# Engineering a nanobody against a TetR/AcrR family regulator

The target, a TetR/AcrR family transcriptional regulator from Actinomycetes: MPTASPDARSTSDRGPGRPPVPLERIVSAALRIVDEEGAEALTLRSLAARLKGSTATLYRHFSDRAALIRAVVDQVFGEVELDETLLTQATWDVSLRHVAEAMFATLQAHRNVAPLLLADFPSGPHAVGLRERTLEVLQQRGFEPDEALLTYATLARHVLGFGMQVPRQASLAGPGGAASSVDPTTARGSTARPPGSIDLVEEFRYGLTLMIEGLSNRHESPRSNHDDQAL

The starting binder, a nanobody: EVQLVESGGGTVQPGGSLRLSCEVSGTFFIIYKMGWDRQAPGKQRELVATINNYGRIKYADSVKGRFAISRDKDKNTVYLEMNNLKPEDTAVYYCDVLLYRYSDGELSRSWGQGTQVTVSS

Predicted complex (target, then binder):
């Protein structure tokens, strides 16, 4: 018989029979720690403190810090918002650009998460689901399965590469002298003030345009006619 | 730990329509795929339709064009709109969810208790 002492381990008013904290809320709290304090601040202990709970409860969800990091990364993918009209009614190039822009915008909102993606490739259910949907959109517009896979992988790494730069770019813009350049609308760590420098968002979009133009060449070749066979 | 609440079954005439729903509640898992299976009397259970967490949809050939699956992300609820129903659609329909745990990367499947759909004249 379990002799659990709920009052000893839980100071919250969660009585017997109440549902446990939903996993999504636990992972969202972990993401907030990363956003506010950086990835190194996230531990099972710091998360338990933020939730006003115990680490014992968290070990039921996460065997170690690596599992927690995987959940945080996957939660960011779960926040990617896609416009169904752009996915289903637009041409493949517009759809693909939309996916890339949405992923990039999500990483910019969570700039402290991007370095975590180098350690672990995204394999959680949100990341896999996003990939599967993107592959479906491409294949419905004539991409062969292997080509769709390579296209998505290339796009995702382009997004990651620029997502990695946002934290470093914001750090360069933030120190001392940046106090006078903290206009409200440019406070997102942008380097928009230097007139001779290249905006990272412009670079991201330029690279995306080059990839799409290259793909357009490939789809105007004889390979694009295979779609008429419906196999 | 996971609870699936199904509704919307019943009896209709051939050509009629029904809408099934399944609300998934619980903790410790992320819902990766949701869908519907069915089992007619004397037959094996078969997959009817699935939808993943980003809207990728698959249908059994026997229901394409007549059934539509959808979901409400905010409520963890999956729907099956069944139109132009035929006597061969008579079956118990089961909510079918595929769940994922971050702790060990394992997928697990859960089914509801089922709801009866009867198509008879």
């Amino acid at each position: 018989m379990p002799t659990a002492s709920p009052d000893a381990r839980s100071t919250s008013d969660r009585g017997p029979g109440r549902p446990p904290v939903p996993l999504e809320r636990i992972v969202s709290a972990a993401l907030r720690i990363v956003d506010e304090e950086g990835a190194e601040a996230l531990t099972l202990r710091s998360l338990a403190a933020r939730l006003k709970g115990s680490t014992a409860t968290l070990y039921r969800h996460f065997s170690d810090r690596a599992a927690l990091i995987r959940a945080v990364v996957d939660q960011v993918f779960g926040e990617v918002e896609l416009d169904e009209t752009l996915l289903t009614q637009a041409t493949w190039d517009v759809s693909l650009r939309h996916v890339a822009e949405a992923m990039f915008a999500t990483l910019q909102a969570h700039r402290n998460v991007a370095p975590l993606l180098l350690a672990d490739f995204p394999s959680g259910p949100h990341a896999v689901g996003l990939r599967e949907r993107t592959l479906e959109v491409l294949q419905q517009r004539g991409f062969e399965p292997d080509e769709a896979l390579l296209t998505y992988a290339t796009l995702a790494r382009h997004v990651l590469g620029f997502g990695m730069q946002v934290p470093r770019q914001a750090s360069l813009a933030g120190p001392g002298g940046a106090a006078s350049s903290v206009d409200p609308t440019t406070a997102r760590g942008s380097t928009a003030r230097p007139p001779g420098s290249i905006d990272l968002v412009e670079e991201f979009r330029y690279g995306l345009t080059l990839m799409i133009e290259g793909l357009s060449n490939r789809h105007e070749s004889p390979r694009s006619n295979h779609d008429d066979q419906a196999l | 730990e996971v609870q699936l609440v199904e509704s919307g079954g019943g009896t209709v005439q051939p050509g009629g329509s029904l809408r099934l729903s399944c609300e998934v509640s619980g903790t410790f898992f992320i819902i990766y795929k949701m869908g519907w299976d069915r089992q007619a009397p004397g037959k094996q259970r078969e997959l009817v339709a699935t939808i993943n967490n980003y809207g990728r949809i698959k249908y059994a050939d026997s229901v394409k064009g007549r059934f539509a699956i959808s979901r409400d992300k905010d409520k963890n609820t999956v729907y099956l709109e069944m139109n132009n129903l035929k006597p061969e659609d008579t079956a118990v329909y089961y909510c079918d969810v595929l769940l994922y745990r971050y702790s060990d990367g394992e997928l697990s499947r859960s089914w509801g208790q089922g709801t009866q759909v009867t198509v008879s004249s």

The site was largely helical. Target Gly124, Pro125 and Val128 formed a nonpolar patch beside Glu132, while target Leu23, His61, Phe62, Ser63, Ala71 and Asp74 offered a mixed surface. Binder Tyr32 (CDR1) and Tyr100 (CDR3) initially covered the patch, and binder Tyr102 and Ser103 met the mixed surface. Numbering is sequential along each chain, rather than by an antibody scheme, and all substitutions were in the binder. Every structure and binding effect was computed, not measured.

## 1. Tyr32Phe

After Tyr32Phe, the binder was predicted to hold the target far more loosely than the starting design, which remained the running best. Tyr32 had rested against target Pro125 and Val128 and hydrogen-bonded to Glu132. Phenylalanine lacks the hydroxyl for that bond, which may explain why no reliable binding pose emerged.

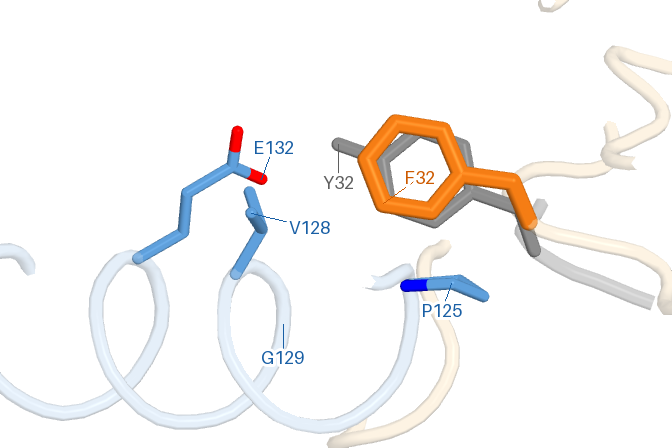
Tyr32Phe beside target Pro125, Val128 and Glu132, with the old side chain gray, the new one orange and the target residues blue. Each close-up shows one of several predicted models, with close polar atoms joined by dashes; the text goes by what most predictions agree on, which may be fewer bonds.

## 2. Tyr32His/Asn52Asp/Tyr100Ser

The binder with Tyr32His/Asn52Asp/Tyr100Ser was expected to bind far less avidly than the running best. Asn52 in CDR2 had, like Tyr32, hydrogen-bonded to target Glu132, and binder Tyr100 had covered target Gly124 and Pro125. The variant could not be placed with confidence. Aspartate may have repelled the glutamate, and serine probably left the patch exposed, but the effects were not separated.

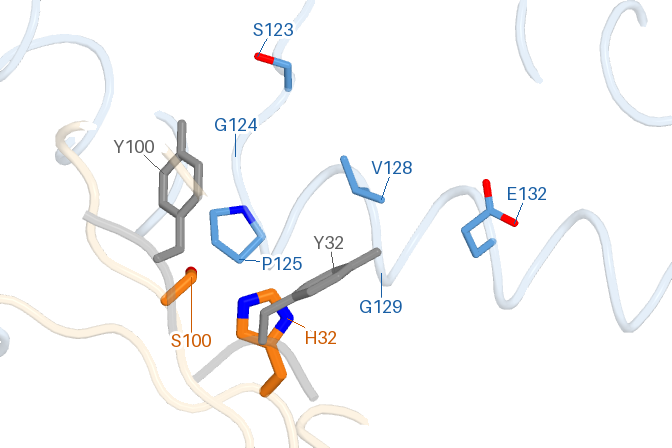
Tyr32His and Tyr100Ser near target Gly124, Pro125 and Glu132.

## 3. Tyr32Glu/Tyr54Phe/Tyr100Arg

The binder was changed by Tyr32Glu/Tyr54Phe/Tyr100Arg. The predicted consequence was severe impairment. Tyr54 in CDR2 had hydrogen-bonded to the target backbone at Phe77 and Val80, which a phenylalanine side chain cannot do. The other substitutions put charges where rings had met the nonpolar patch. Any of these could have contributed, and no dependable model was available to distinguish them.

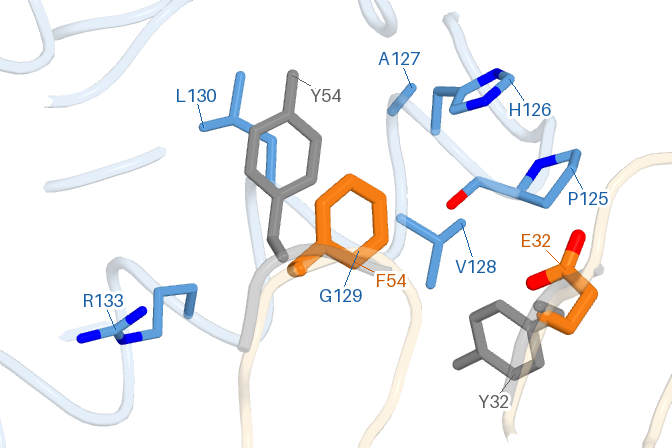
Tyr54Phe and Tyr32Glu laid onto the earlier design's pose, near target Pro125, His126 and Arg133.

## 4. Tyr32Phe/Leu107Phe

After Tyr32Phe/Leu107Phe, the binder was predicted to hold the target more tightly than the running best. Leu107 in CDR3 had made no lasting contact, whereas Phe107 lay against target Pro125 and Val128. Binder Phe32 touched the same residues, along with target Gly129 and Glu132. Binder Lys33 gained a salt bridge to that glutamate and binder Tyr102 engaged target Arg70, although some contacts of binder Thr27, Asn53 and Tyr54 disappeared.

Since Tyr32Phe alone had fared badly, Leu107Phe made the difference in this background, plausibly by extending aromatic cover over the patch. Both substitutions were carried forward.

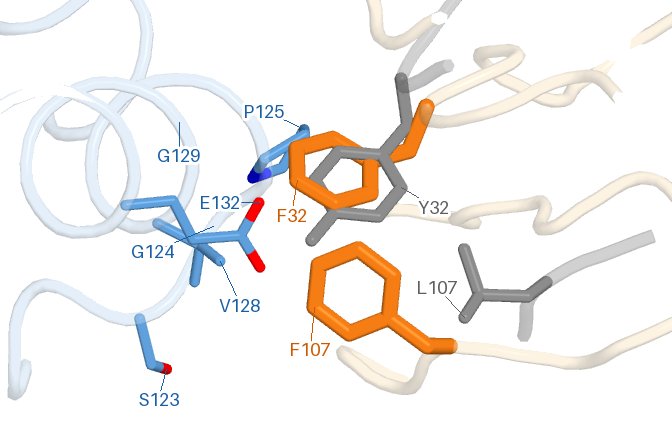
Tyr32Phe and Leu107Phe near target Pro125, Val128, Gly129 and Glu132.

## 5. Ile57Pro

The binder with Ile57Pro was expected to bind more avidly than the running best. Neither residue at this CDR2 position touched the target consistently, but binder Ser103 gained hydrogen bonds to the backbone of target His61 and Ser63. Proline may have restrained the loop, though local contacts did not explain the gain. The substitution was kept.

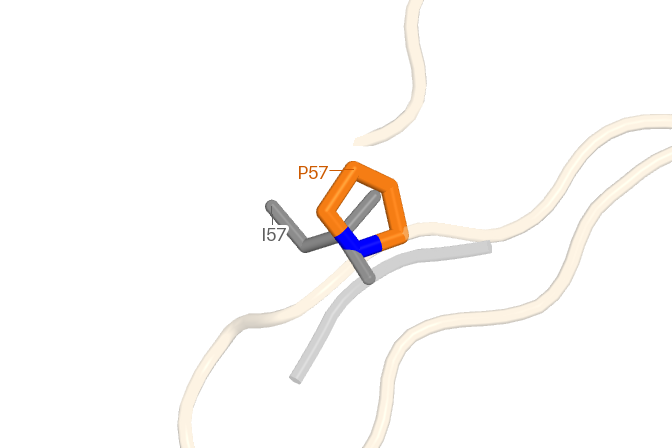
Ile57Pro, with no target residue close enough to be drawn.

## 6. Tyr100Leu

Tyr100Leu was introduced, and a large impairment of computed binding followed. Tyr100 had lain over target Gly124 and Pro125, and the leucine variant found no convincing pose. A flat ring suits exposed glycine backbone and proline better than a branched chain does, suggesting that hydrophobicity alone was insufficient.

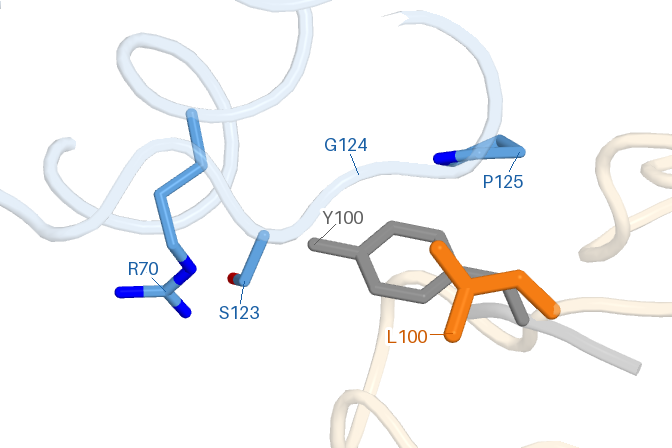
Tyr100Leu near target Arg70, Gly124 and Pro125.

## 7. Ile30Lys/Ser103Thr/Phe107Ser

After Ile30Lys/Ser103Thr/Phe107Ser, the predicted hold on the target was far looser than that of the running best. Ile30 in CDR1 had touched target Leu23 and Pro125, binder Ser103 had bonded to the target backbone from His61 to Ser63, and binder Phe107 had covered the patch. The new arrangement was uncertain. Lost nonpolar packing at positions 30 and 107 was a plausible cause, although threonine's extra methyl group could also have interfered.

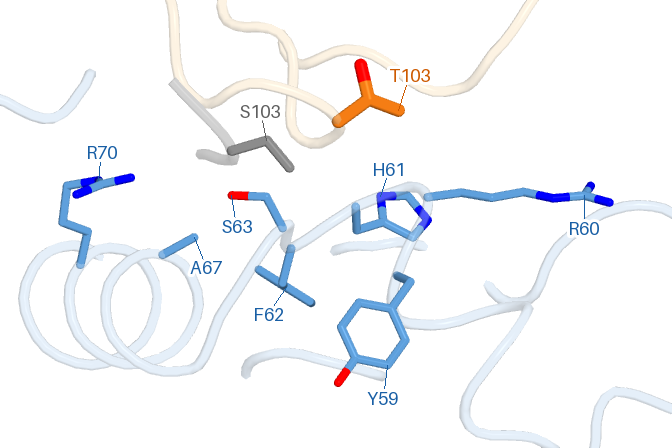
Ser103Thr laid onto the earlier design's pose, near target His61, Phe62 and Ser63.

## 8. Phe32Tyr/Phe107Glu

The binder with Phe32Tyr/Phe107Glu was expected to bind much less avidly than the running best. Both phenylalanines had covered target Pro125 and Val128, and no trustworthy complex emerged without them. Tyrosine had been accommodated in the starting design, so suspicion fell on Glu107, a charge facing a nonpolar surface, though it was not tested alone.

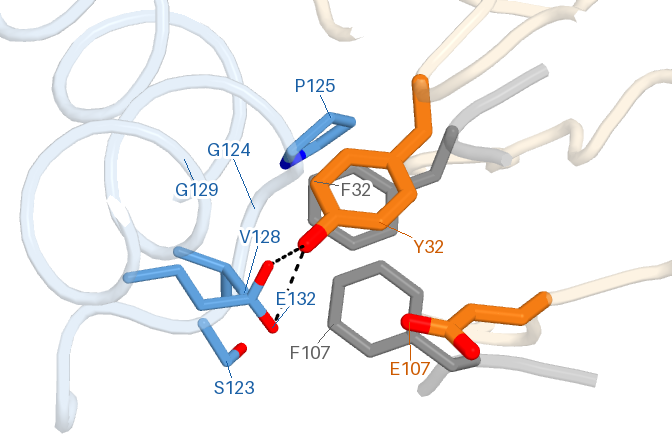
Phe32Tyr and Phe107Glu near target Pro125, Val128 and Glu132.

## 9. Arg56Asp/Tyr100Trp/Tyr102Asp

The binder was changed by Arg56Asp/Tyr100Trp/Tyr102Asp. Predicted binding was greatly impaired. Arg56 in CDR2 had formed a salt bridge with target Glu136. Binder Tyr102 had nestled among target Leu23, Phe62, Arg70 and Ala71 and hydrogen-bonded to Asp74. With no settled pose, the reasons remained inferences: each aspartate might have faced an acidic partner, and tryptophan might have fitted poorly over target Gly124 and Pro125.

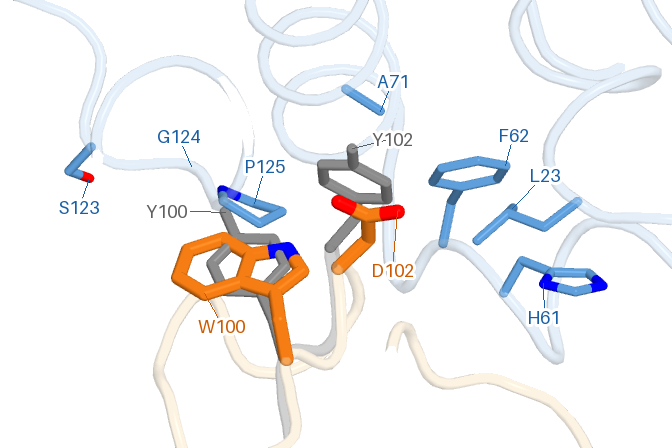
Tyr102Asp and Tyr100Trp near target Leu23, Phe62, Ala71 and Pro125.

## 10. Tyr54Ile/Ser103Asp

After Tyr54Ile/Ser103Asp, the binder was predicted to hold on about as tightly as the running best. Tyr54 by now had no persistent contact, nor did isoleucine. Asp103 gave up hydrogen bonds to the backbone of target His61 and Phe62 but bonded to both the backbone and side chain of Ser63, apparently an even exchange. Neither substitution was kept.

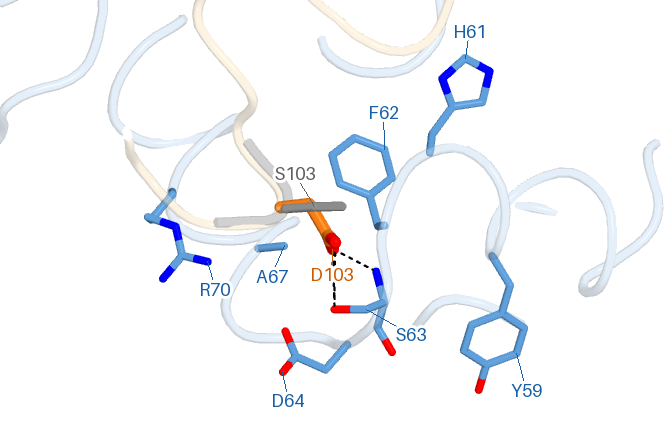
Ser103Asp near target His61, Ser63 and Arg70.

## 11. Phe28Tyr/Arg56Lys/Ser103Phe

The binder with Phe28Tyr/Arg56Lys/Ser103Phe was expected to bind about as avidly as the running best. Tyr28 in CDR1 preserved packing against target Arg60 and His61, and binder Lys56 preserved the salt bridge to target Glu136. Binder Phe103 traded side-chain hydrogen bonds for packing along target His61 to Ser63, while binder Tyr102 lost touch with target Arg70. Gains and losses seemed to cancel, and the running best stood.

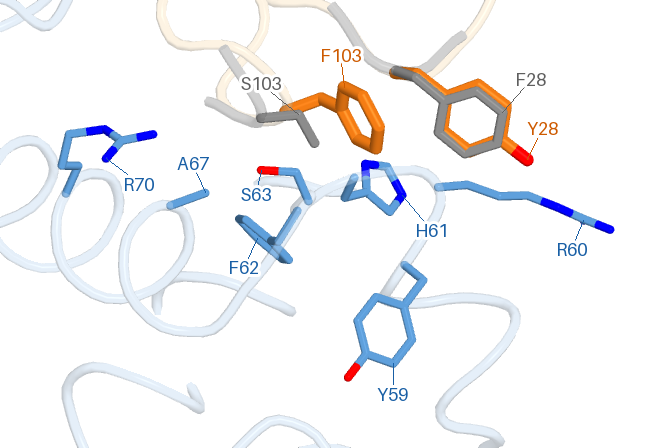
Ser103Phe and Phe28Tyr near target Arg60, His61, Phe62 and Ser63.

## 12. Phe28Thr

Phe28Thr was introduced, with essentially no net effect on predicted binding. Phenylalanine had touched target Arg60 and His61, whereas threonine reached only Arg60. Binder Tyr102 picked up a contact with target Ala67. The ring at position 28 thus appeared dispensable, but the variant was not adopted.

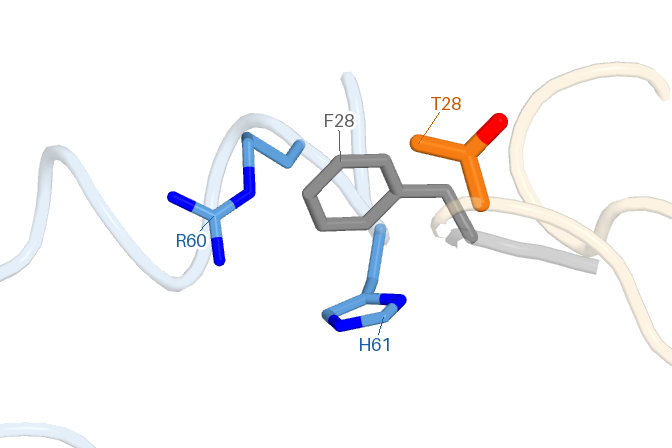
Phe28Thr beside target Arg60 and His61.

## 13. Tyr100Asp

After Tyr100Asp, the modelled hold on the target was far looser than that of the running best. A short, charged side chain replaced the ring over target Gly124 and Pro125, and no reliable pose remained. As with leucine, loss of the broad aromatic face was a likely cause.

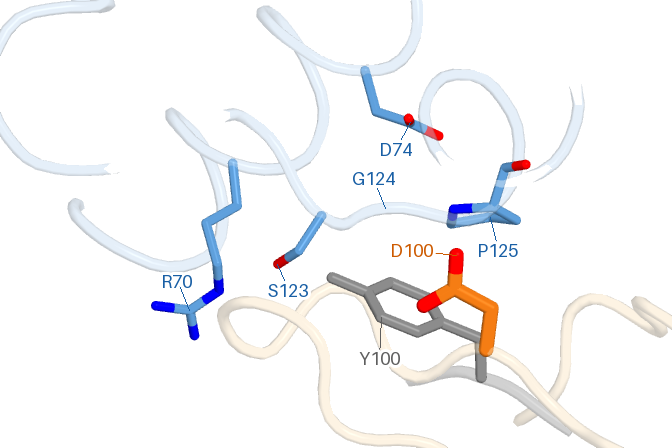
Tyr100Asp laid onto the earlier design's pose, near target Arg70, Asp74, Gly124 and Pro125.

## 14. Phe28Thr/Ile30Phe/Ser108Tyr

The binder with Phe28Thr/Ile30Phe/Ser108Tyr was expected to bind more avidly than the running best. Phe30 retained isoleucine's contacts with target Leu23 and Pro125 and also reached His126, to which binder Tyr54 now hydrogen-bonded. The backbone of binder Thr28 bonded to target His61. Position 108 in CDR3 made no stable contact before or after.

Because Phe28Thr alone had been neutral, the larger nonpolar surface of Phe30 offered a reasonable explanation, but no variant isolated it. All three substitutions were carried forward.

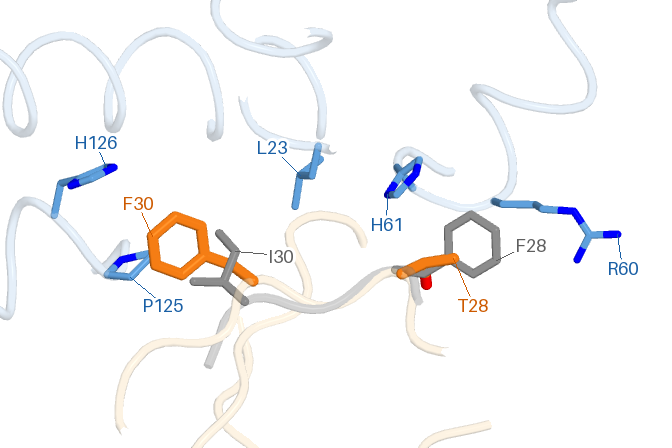
Phe28Thr and Ile30Phe near target Leu23, His61, Pro125 and His126.

## 15. Thr28Asp/Phe30Ala/Tyr102Trp

The binder was changed by Thr28Asp/Phe30Ala/Tyr102Trp. What followed was a large predicted impairment. Asp28 only grazed target Arg60 and His61. Binder Ala30 lost target Leu23 and His126 and scarcely reached Pro125. Binder Trp102 still lay against target Phe62 and Ala71 but lost Leu23, Pro125 and the hydrogen bond to Asp74. Binder Tyr54 and Ser103 also lost hydrogen bonds, so the damage was probably distributed across the interface.

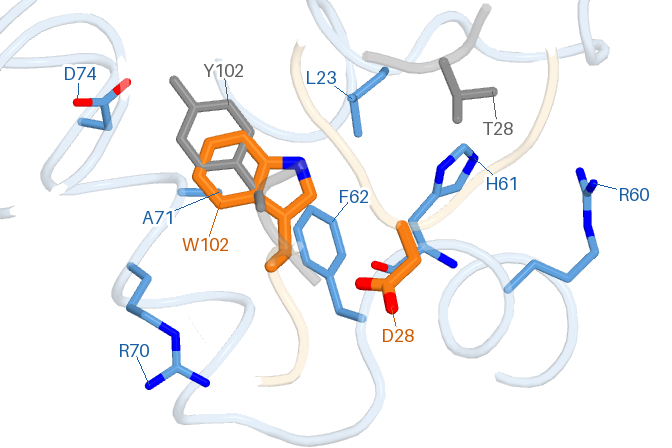
Tyr102Trp and Thr28Asp near target Arg60, His61, Phe62 and Asp74.

## The final design and what the target favored

Variant 14 was the overall best, with predicted binding far better than at the start. It carried Phe28Thr/Ile30Phe/Tyr32Phe/Ile57Pro/Leu107Phe/Ser108Tyr.

Its sequence: EVQLVESGGGTVQPGGSLRLSCEVSGTTFFIFKMGWDRQAPGKQRELVATINNYGRPKYADSVKGRFAISRDKDKNTVYLEMNNLKPEDTAVYYCDVLLYRYSDGEFYRSWGQGTQVTVSS

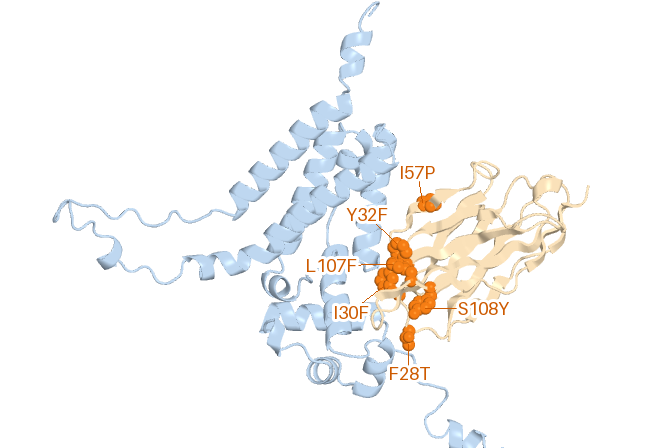
The final complex, with the target pale blue, the binder pale orange and side chains that differ from the start as orange spheres.

The predictions favored aromatic cover around target Pro125, supplied by binder Phe30, Phe32, Tyr100 and Phe107, with Phe32 favored only alongside Phe107. Binder Tyr102 linked this cluster to target Leu23 and Phe62 while hydrogen-bonding to Asp74. Basic binder residues Lys33, Arg56 and framework Lys73 paired with target Glu132, Glu84 and Glu24, respectively, and proline was favored at binder position 57 without steady contact.

Binder positions 28 and 103 tolerated varied side chains. The predictions disfavored replacing Tyr100, and variants with small or charged residues at binder positions 30, 32, 102 or 107 all fared poorly, although those substitutions were tested only in combination.